# Fitting a minibinder to a Streptomyces peptidoglycan binding protein

The surface covered by this binder was a group of strands bordered by loops, with small and aliphatic side chains lying among aromatic rings and arginines. It belonged to a peptidoglycan binding protein from Streptomyces, and the 63-residue minibinder met it mainly with strands of its own. All structures and effects on binding described here were computed rather than measured.

Target sequence: MASTALAALAALLVTTPGSAAAAPRFASDGYGSSIAAARNADGRLELFGTDSTGGVWHRRQVSPGAGWTGWEKFDGSLTQVAAQTNADGRVELFGVDRTGGVWHRWQTYAGGGWTGWDKFDGALRP

Starting binder: SEKYEVELEGKTYDVEVMPLDPESGLVVVIATRGDKVAANIMREKNVEKNYGLKKIAEMLKLR

Backbone model:
Amino acid sequence: MASTALAALAALLVTTPGSAAAAPRFASDGYGSSIAAARNADGRLELFGTDSTGGVWHRRQVSPGAGWTGWEKFDGSLTQVAAQTNADGRVELFGVDRTGGVWHRWQTYAGGGWTGWDKFDGALRP
Amino acid sequence: SEKYEVELEGKTYDVEVMPLDPESGLVVVIATRGDKVAANIMREKNVEKNYGLKKIAEMLKLR
């Protein structure tokens, strides 16, 4: 289980840019890029996206209705994402990797604190 | 980014259009109402204000 999850995550992370200073390069739909947005409990929008290499990025409003932070990178590699706010206000992010595996992660409290990636259907072999 | 207020079938939505990638010209359009994101799309640079708003309206009608 642990080794399979690590292997699946490693397959997701064909490349992992290490710095929030790096900027994503998005591609048009159908070329491996996807976006999703959700509103935090405090009203700030949060935007998630996959770049042309599958890197997963997010940014958020500084305050409700205000300007946006720079892009910050999550680990992993996904081709599509979706996001939704749970009834308790925590944002949850879903994604599909290149092999068709489905992953999710969520805020640990309303407005922040993200888990790592957790796989929906148990171990997935690439 | 650009911000708009759009009324559709008696409901008012806040819509934000922001660029994603200066080289490709991709933009995202996010429609919100209250504490929820009602719709969002990613379009190429030929997504004009009116075009993007029409697509958002189509998505909202399917809800």

At the start, binder L20, L26 and V28 covered the area around target F26 and I35. Binder E16, M18 and I30 gathered at target W68, while binder T32 and V37 lay over the stretch from target A37 to R39. Each candidate was made by editing the running best.

## The aromatic contacts

The first candidate combined E16K, D21E and E23D and was predicted to weaken binding. In the starting design, binder E16 hydrogen-bonded to target W68, binder D21 to the backbone of target F26, and binder E23 formed a salt bridge with target R25. The candidate could not be placed reliably on the target, so the fate of these contacts was unknown.

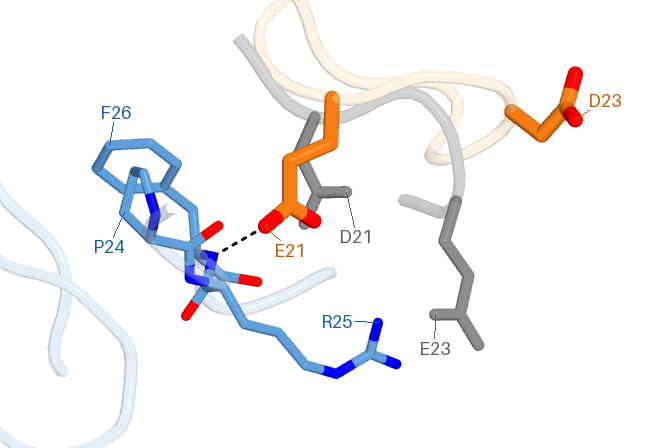
D21E and E23D are shown near target P24, R25 and F26, with old side chains gray, new ones orange and target residues blue. Each close-up shows one of several predicted models, with close polar atoms joined by dashes; some don't hold up in repeat predictions, and the text doesn't count them.

The single edit L20F was expected to reduce affinity. The leucine had rested against target F26, I35 and W71. A rigid, larger ring may have fitted poorly among them, although no dependable model of the complex emerged to confirm this.

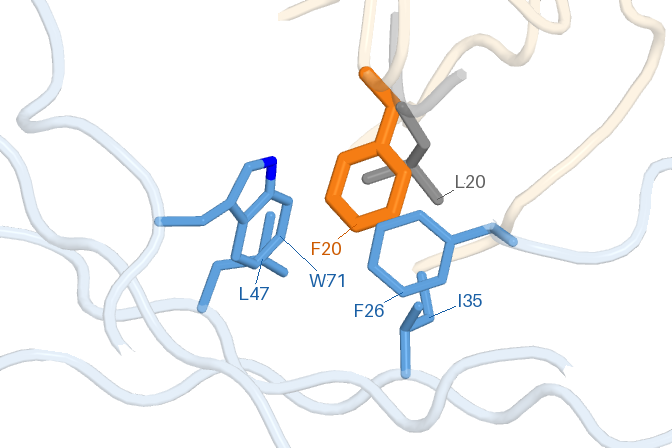
L20F is shown among target F26, I35, L47 and W71.

Together, E16L, E23S and V28T were predicted to weaken binding. Leucine could not keep the hydrogen bond to target W68, serine had no charge to pair with target R25, and threonine added a hydroxyl where valine had met the nonpolar target I35 and L47. Any of these could have mattered, and the new binding geometry was uncertain.

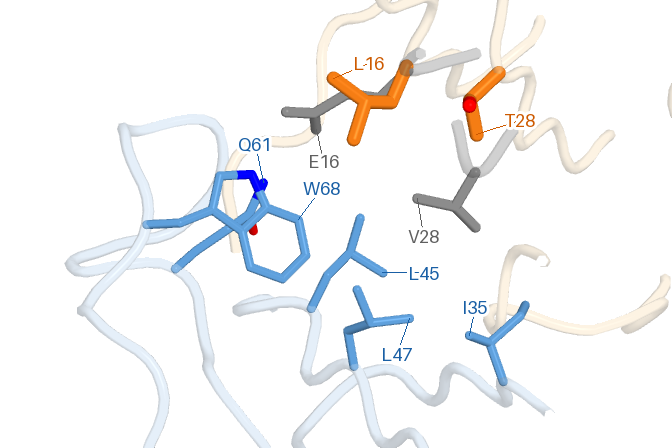
V28T and E16L are overlaid on the earlier pose beside target I35, L45, L47 and W68.

## The strands facing target R39, W68 and I35

T32E was predicted to strengthen binding greatly. The threonine had hydrogen-bonded to target R39 and touched target L45; glutamate kept the latter contact and formed a salt bridge with the arginine. This pairing of opposite charges probably drove the gain, although the binder also shifted. Binder I30 reached target L47 and binder V37 reached target L45, while binder L20 left target W71 and binder D21 traded target F26 for a salt bridge with target R25. The candidate became the running best.

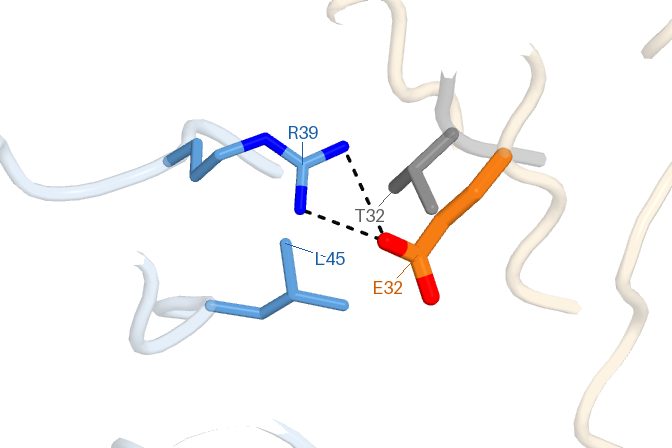
T32E is shown with target R39 and L45.

E16V, made alone, was expected to reduce affinity sharply. Glutamate had both lain against target W68 and hydrogen-bonded to it, whereas valine made no lasting contact. Binder V37 also lost target L45. The tryptophan seemed to favor a partner long enough to reach it and able to accept a hydrogen bond from its ring NH.

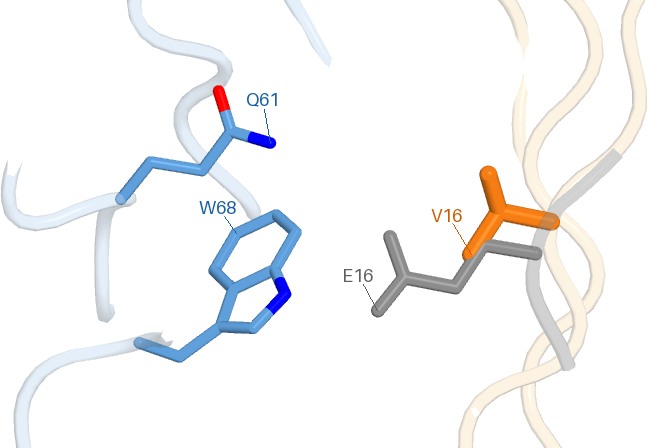
E16V is shown with target Q61 and W68.

With N40S, predicted binding was essentially unchanged. In the running best the asparagine only grazed target D29 and I35, and serine did the same. The salt bridge between binder D21 and target R25 disappeared at no evident cost. The edit was not adopted.

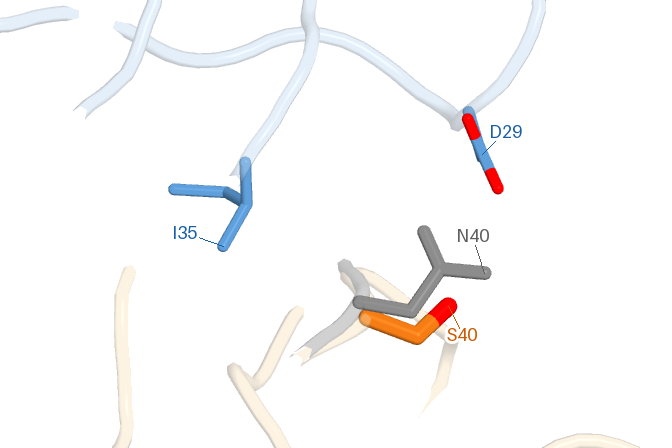
N40S is shown near target D29 and I35.

A candidate carrying E16Y, M18R and A38V was predicted to weaken binding severely. It replaced both the glutamate bonded to target W68 and the methionine nestled against target L47, R59 and W68; binder A38 had made no stable contact. An arginine near target R59 might have been repelled, but without a trustworthy pose that remained conjecture.

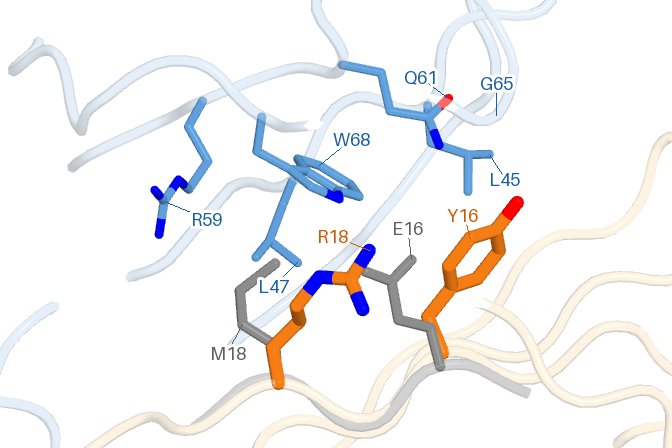
M18R and E16Y are shown with target L47, R59, Q61 and W68.

The combination of V28A, N40S and G52D was expected to enhance affinity. Alanine kept the valine's contact with target I35, serine only brushed that residue, and binder position 52 stayed clear of the target. Binder L20 gained contact with target I35, and binder A39 with target A36. A smaller residue at position 28 may have let its neighbors settle closer, but no candidate isolated that edit. All three edits joined T32E in the running best.

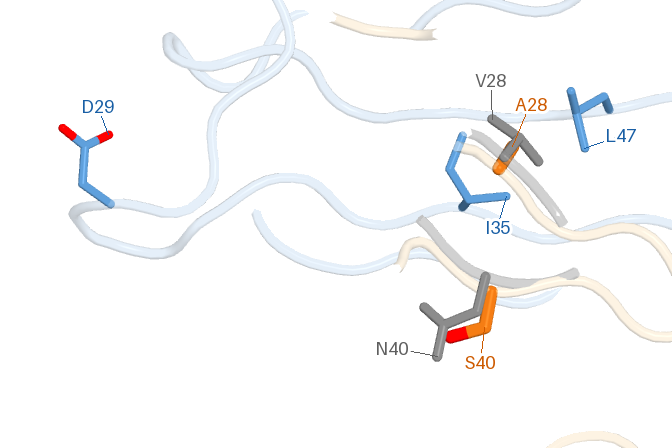
V28A and N40S are shown with target D29, I35 and L47.

E16V, D35M and V37M were together predicted to weaken binding. Binder M37 kept the valine's contacts and added target R39, but binder position 35 lost its backbone hydrogen bond to that arginine. Binder V16 only skimmed target L45 and W68, and binder L20 and A28 both left target I35. Given its effect alone, E16V was a likely contributor.

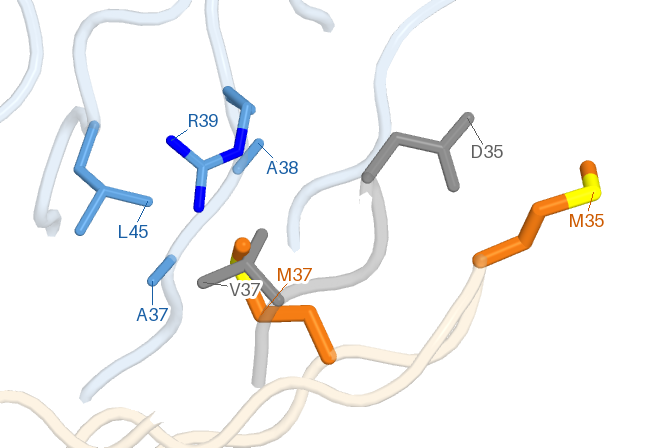
V37M and D35M are shown beside target A37, A38, R39 and L45.

When E16V came with D21I and I30M, the candidate was expected to reduce affinity greatly. Binder I21 lay against target F26 and S28, binder M30 added target A37, and binder V16 touched target L45. These new contacts apparently could not make up for losing the hydrogen bond to target W68 and the hold of binder L20 and A28 on target I35.

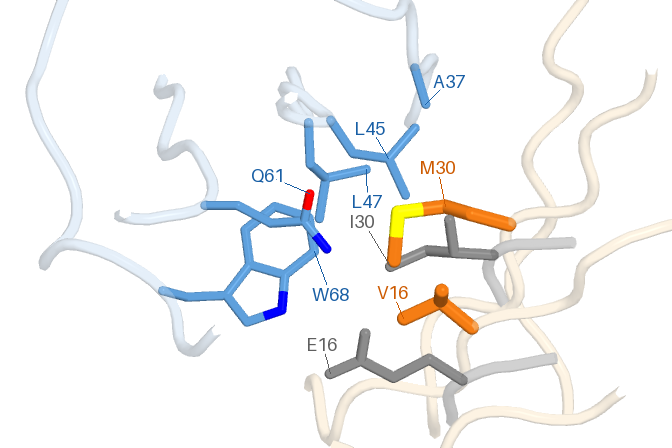
I30M and E16V are shown with target A37, L45, L47 and W68.

## The loop around target F26

S24L left predicted affinity about the same. Serine had made no persistent contact, and leucine reached only the fringe of target F26, suggesting that this loop position had little to offer. Elsewhere, binder G34 gained a backbone hydrogen bond to target R39 while binder A28 lost target I35. The running best was retained.

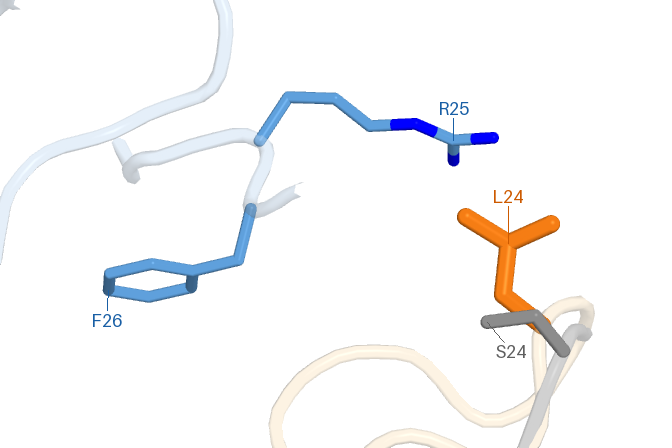
S24L is shown near target R25 and F26, with the old binder overlaid on the new pose.

D21M made no appreciable difference to predicted binding. Aspartate had scarcely met target F26, whereas methionine lay along both target R25 and F26. Binder L26 lost target A27, which may have offset the added packing, and the edit was set aside.

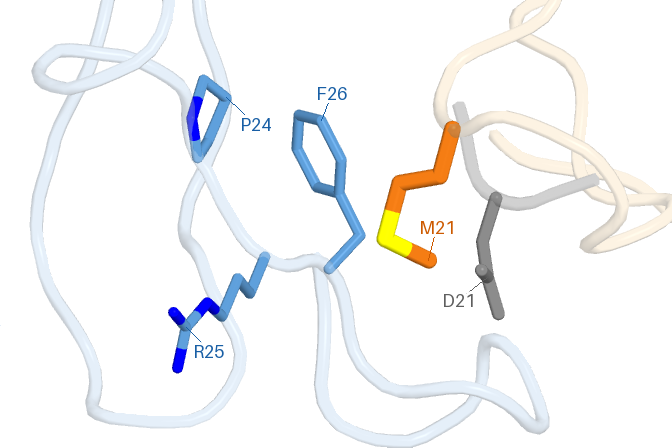
D21M is shown with target P24, R25 and F26.

## The nonpolar face and its charged borders

The edits M18A, E32F and I41V were predicted to weaken binding markedly. Alanine kept target W68 but lost target L47 and R59. Phenylalanine lay against target R39 and L45 without a salt bridge, and valine only grazed target I35, where isoleucine had covered both it and target S33. The binder shifted, and its E16 exchanged target W68 for Q61. With so much altered, no single edit could be blamed.

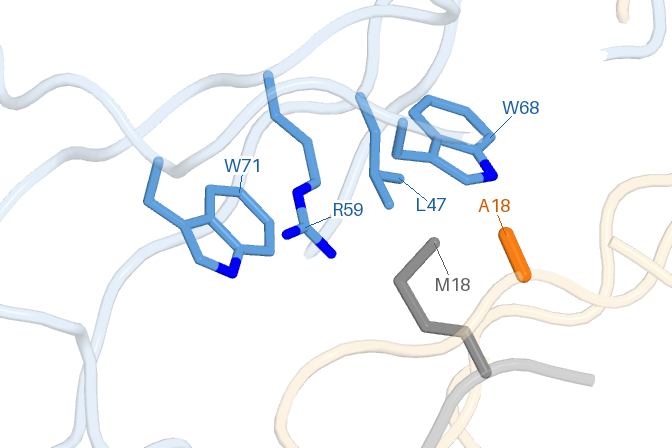
M18A is shown among target L47, R59, W68 and W71.

Combining D21R, I41F and R43M was expected to reduce affinity substantially. Binder R21 hydrogen-bonded to the backbone of target F26 but brought a positive charge close to target R25. Binder F41 made only glancing contact with target I35, which binder L20 and A28 also lost, and binder M43 gave up a faint contact with target S28. Both repulsion and poorer packing were plausible causes.

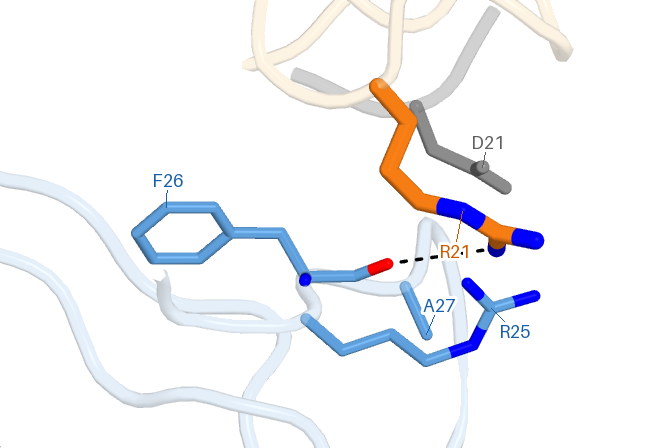
D21R is shown beside target R25, F26 and A27.

D21K, I30V and R43K were predicted to weaken binding by a wide margin. Binder K21 sat near the like charge of target R25, the shorter binder V30 kept target L47 but lost W68, and binder K43 had no steady partner. Binder L20 and A28 again left target I35. Since methionine had been tolerated at position 21, adding a positive charge seemed more harmful than removing the aspartate, though neither basic residue was tested alone.

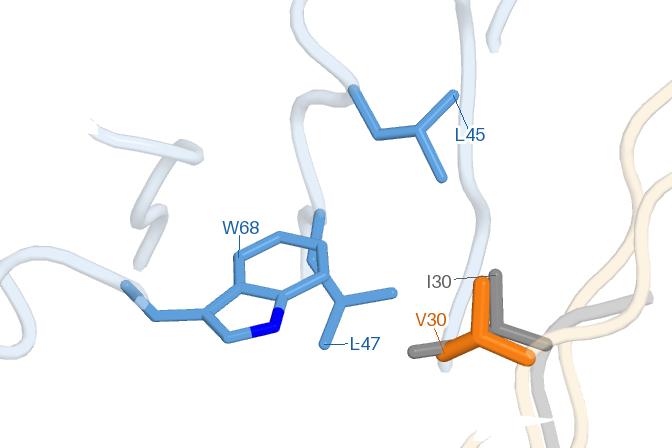
I30V is shown with target L45, L47 and W68.

The candidate with L20A, D35V and K36D was expected to reduce affinity steeply. Binder L20 had spanned target F26 and I35, while binder D35 had bonded to target R39 through its backbone and binder K36 had brushed the same arginine. Alanine may have left a gap, but the modelled complex was too uncertain to show what happened.

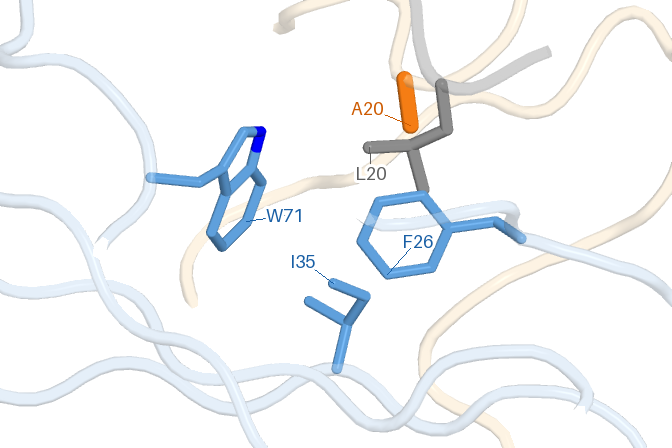
L20A is overlaid on the earlier pose among target F26, I35 and W71.

L26E, A31L and E32S were predicted to weaken binding greatly. Leucine at binder position 26 had covered target F26, A27 and S28; glutamate hydrogen-bonded to the serine but abandoned the aromatic ring. Binder S32 hardly reached target R39, and binder L31 stayed off the target as the pose shifted. The new hydrogen bonds appeared a poor exchange for the lost packing and salt bridge.

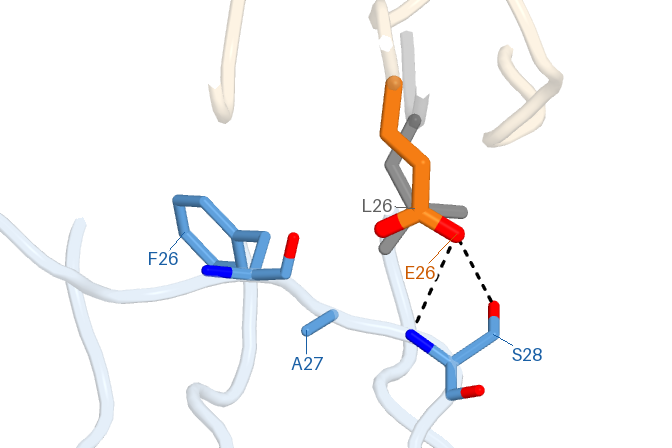
L26E is shown with target F26, A27 and S28.

Made together, M18F, I30V and E32R were expected to reduce affinity sharply. Binder F18 kept target L47 and W68 but lost R59, and binder V30 lost target W68 and made only light contacts. Binder R32 still touched target L45 but no longer paired with target R39. That charge reversal probably contributed, alongside the looser packing.

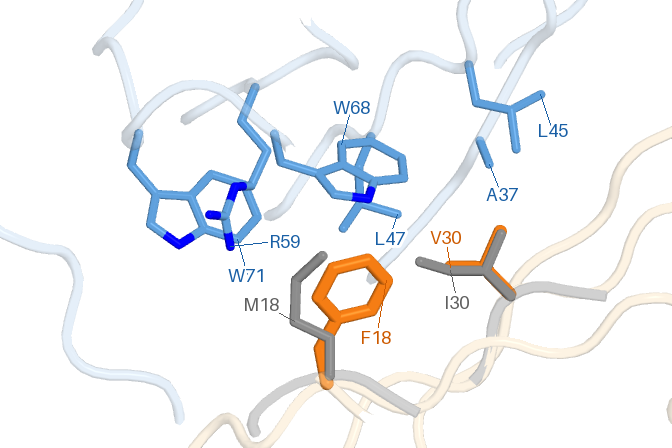
M18F and I30V are shown with target L45, L47, R59 and W68.

K36R was predicted to leave binding much as it was. Lysine and arginine carried the same charge, and each made only marginal contact with target R39. The edit was not kept.

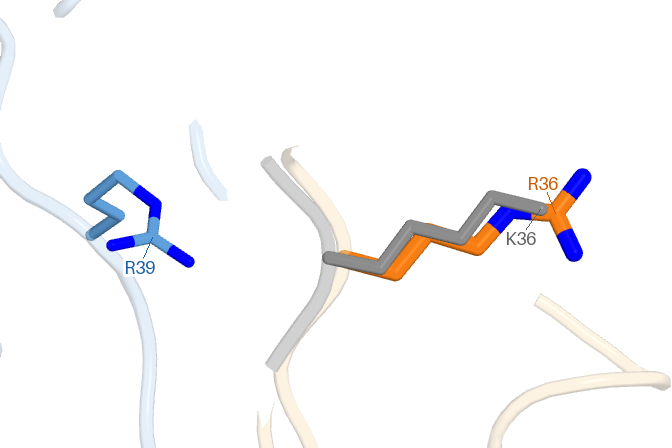
K36R is shown near target R39.

## The interface as a whole

The best design overall carried V28A, T32E, N40S and G52D. It was predicted to bind far more strongly than the starting design, and its interface was modelled with confidence.

Final binder: SEKYEVELEGKTYDVEVMPLDPESGLVAVIAERGDKVAASIMREKNVEKNYDLKKIAEMLKLR

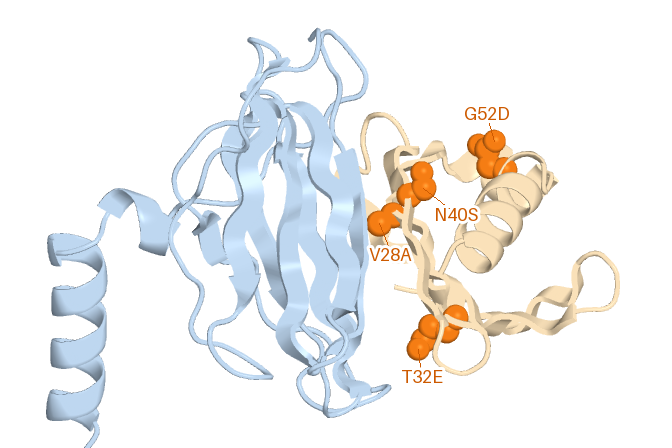
The final complex is shown with the target pale blue, the binder pale orange and the side chains that differ from the start as orange spheres.

The predictions favored a nonpolar binder face flanked by two glutamates: binder E32 for a salt bridge with target R39, and binder E16 for a hydrogen bond with target W68. Single edits supported both choices, as well as leucine over phenylalanine at binder position 20, against target F26 and I35. Combined edits gave less direct support for methionine at 18 and isoleucine at 30 over target L47 and W68, leucine at 26 on target F26, and alanine at 28 and isoleucine at 41 against target I35.

Binder positions 21, 24, 36 and 40 each tolerated a substitution without predicted benefit. The changes to avoid were replacing either glutamate and, more tentatively, placing positive charge near the target's arginines or shortening the nonpolar side chains at binder positions 18, 20 and 30.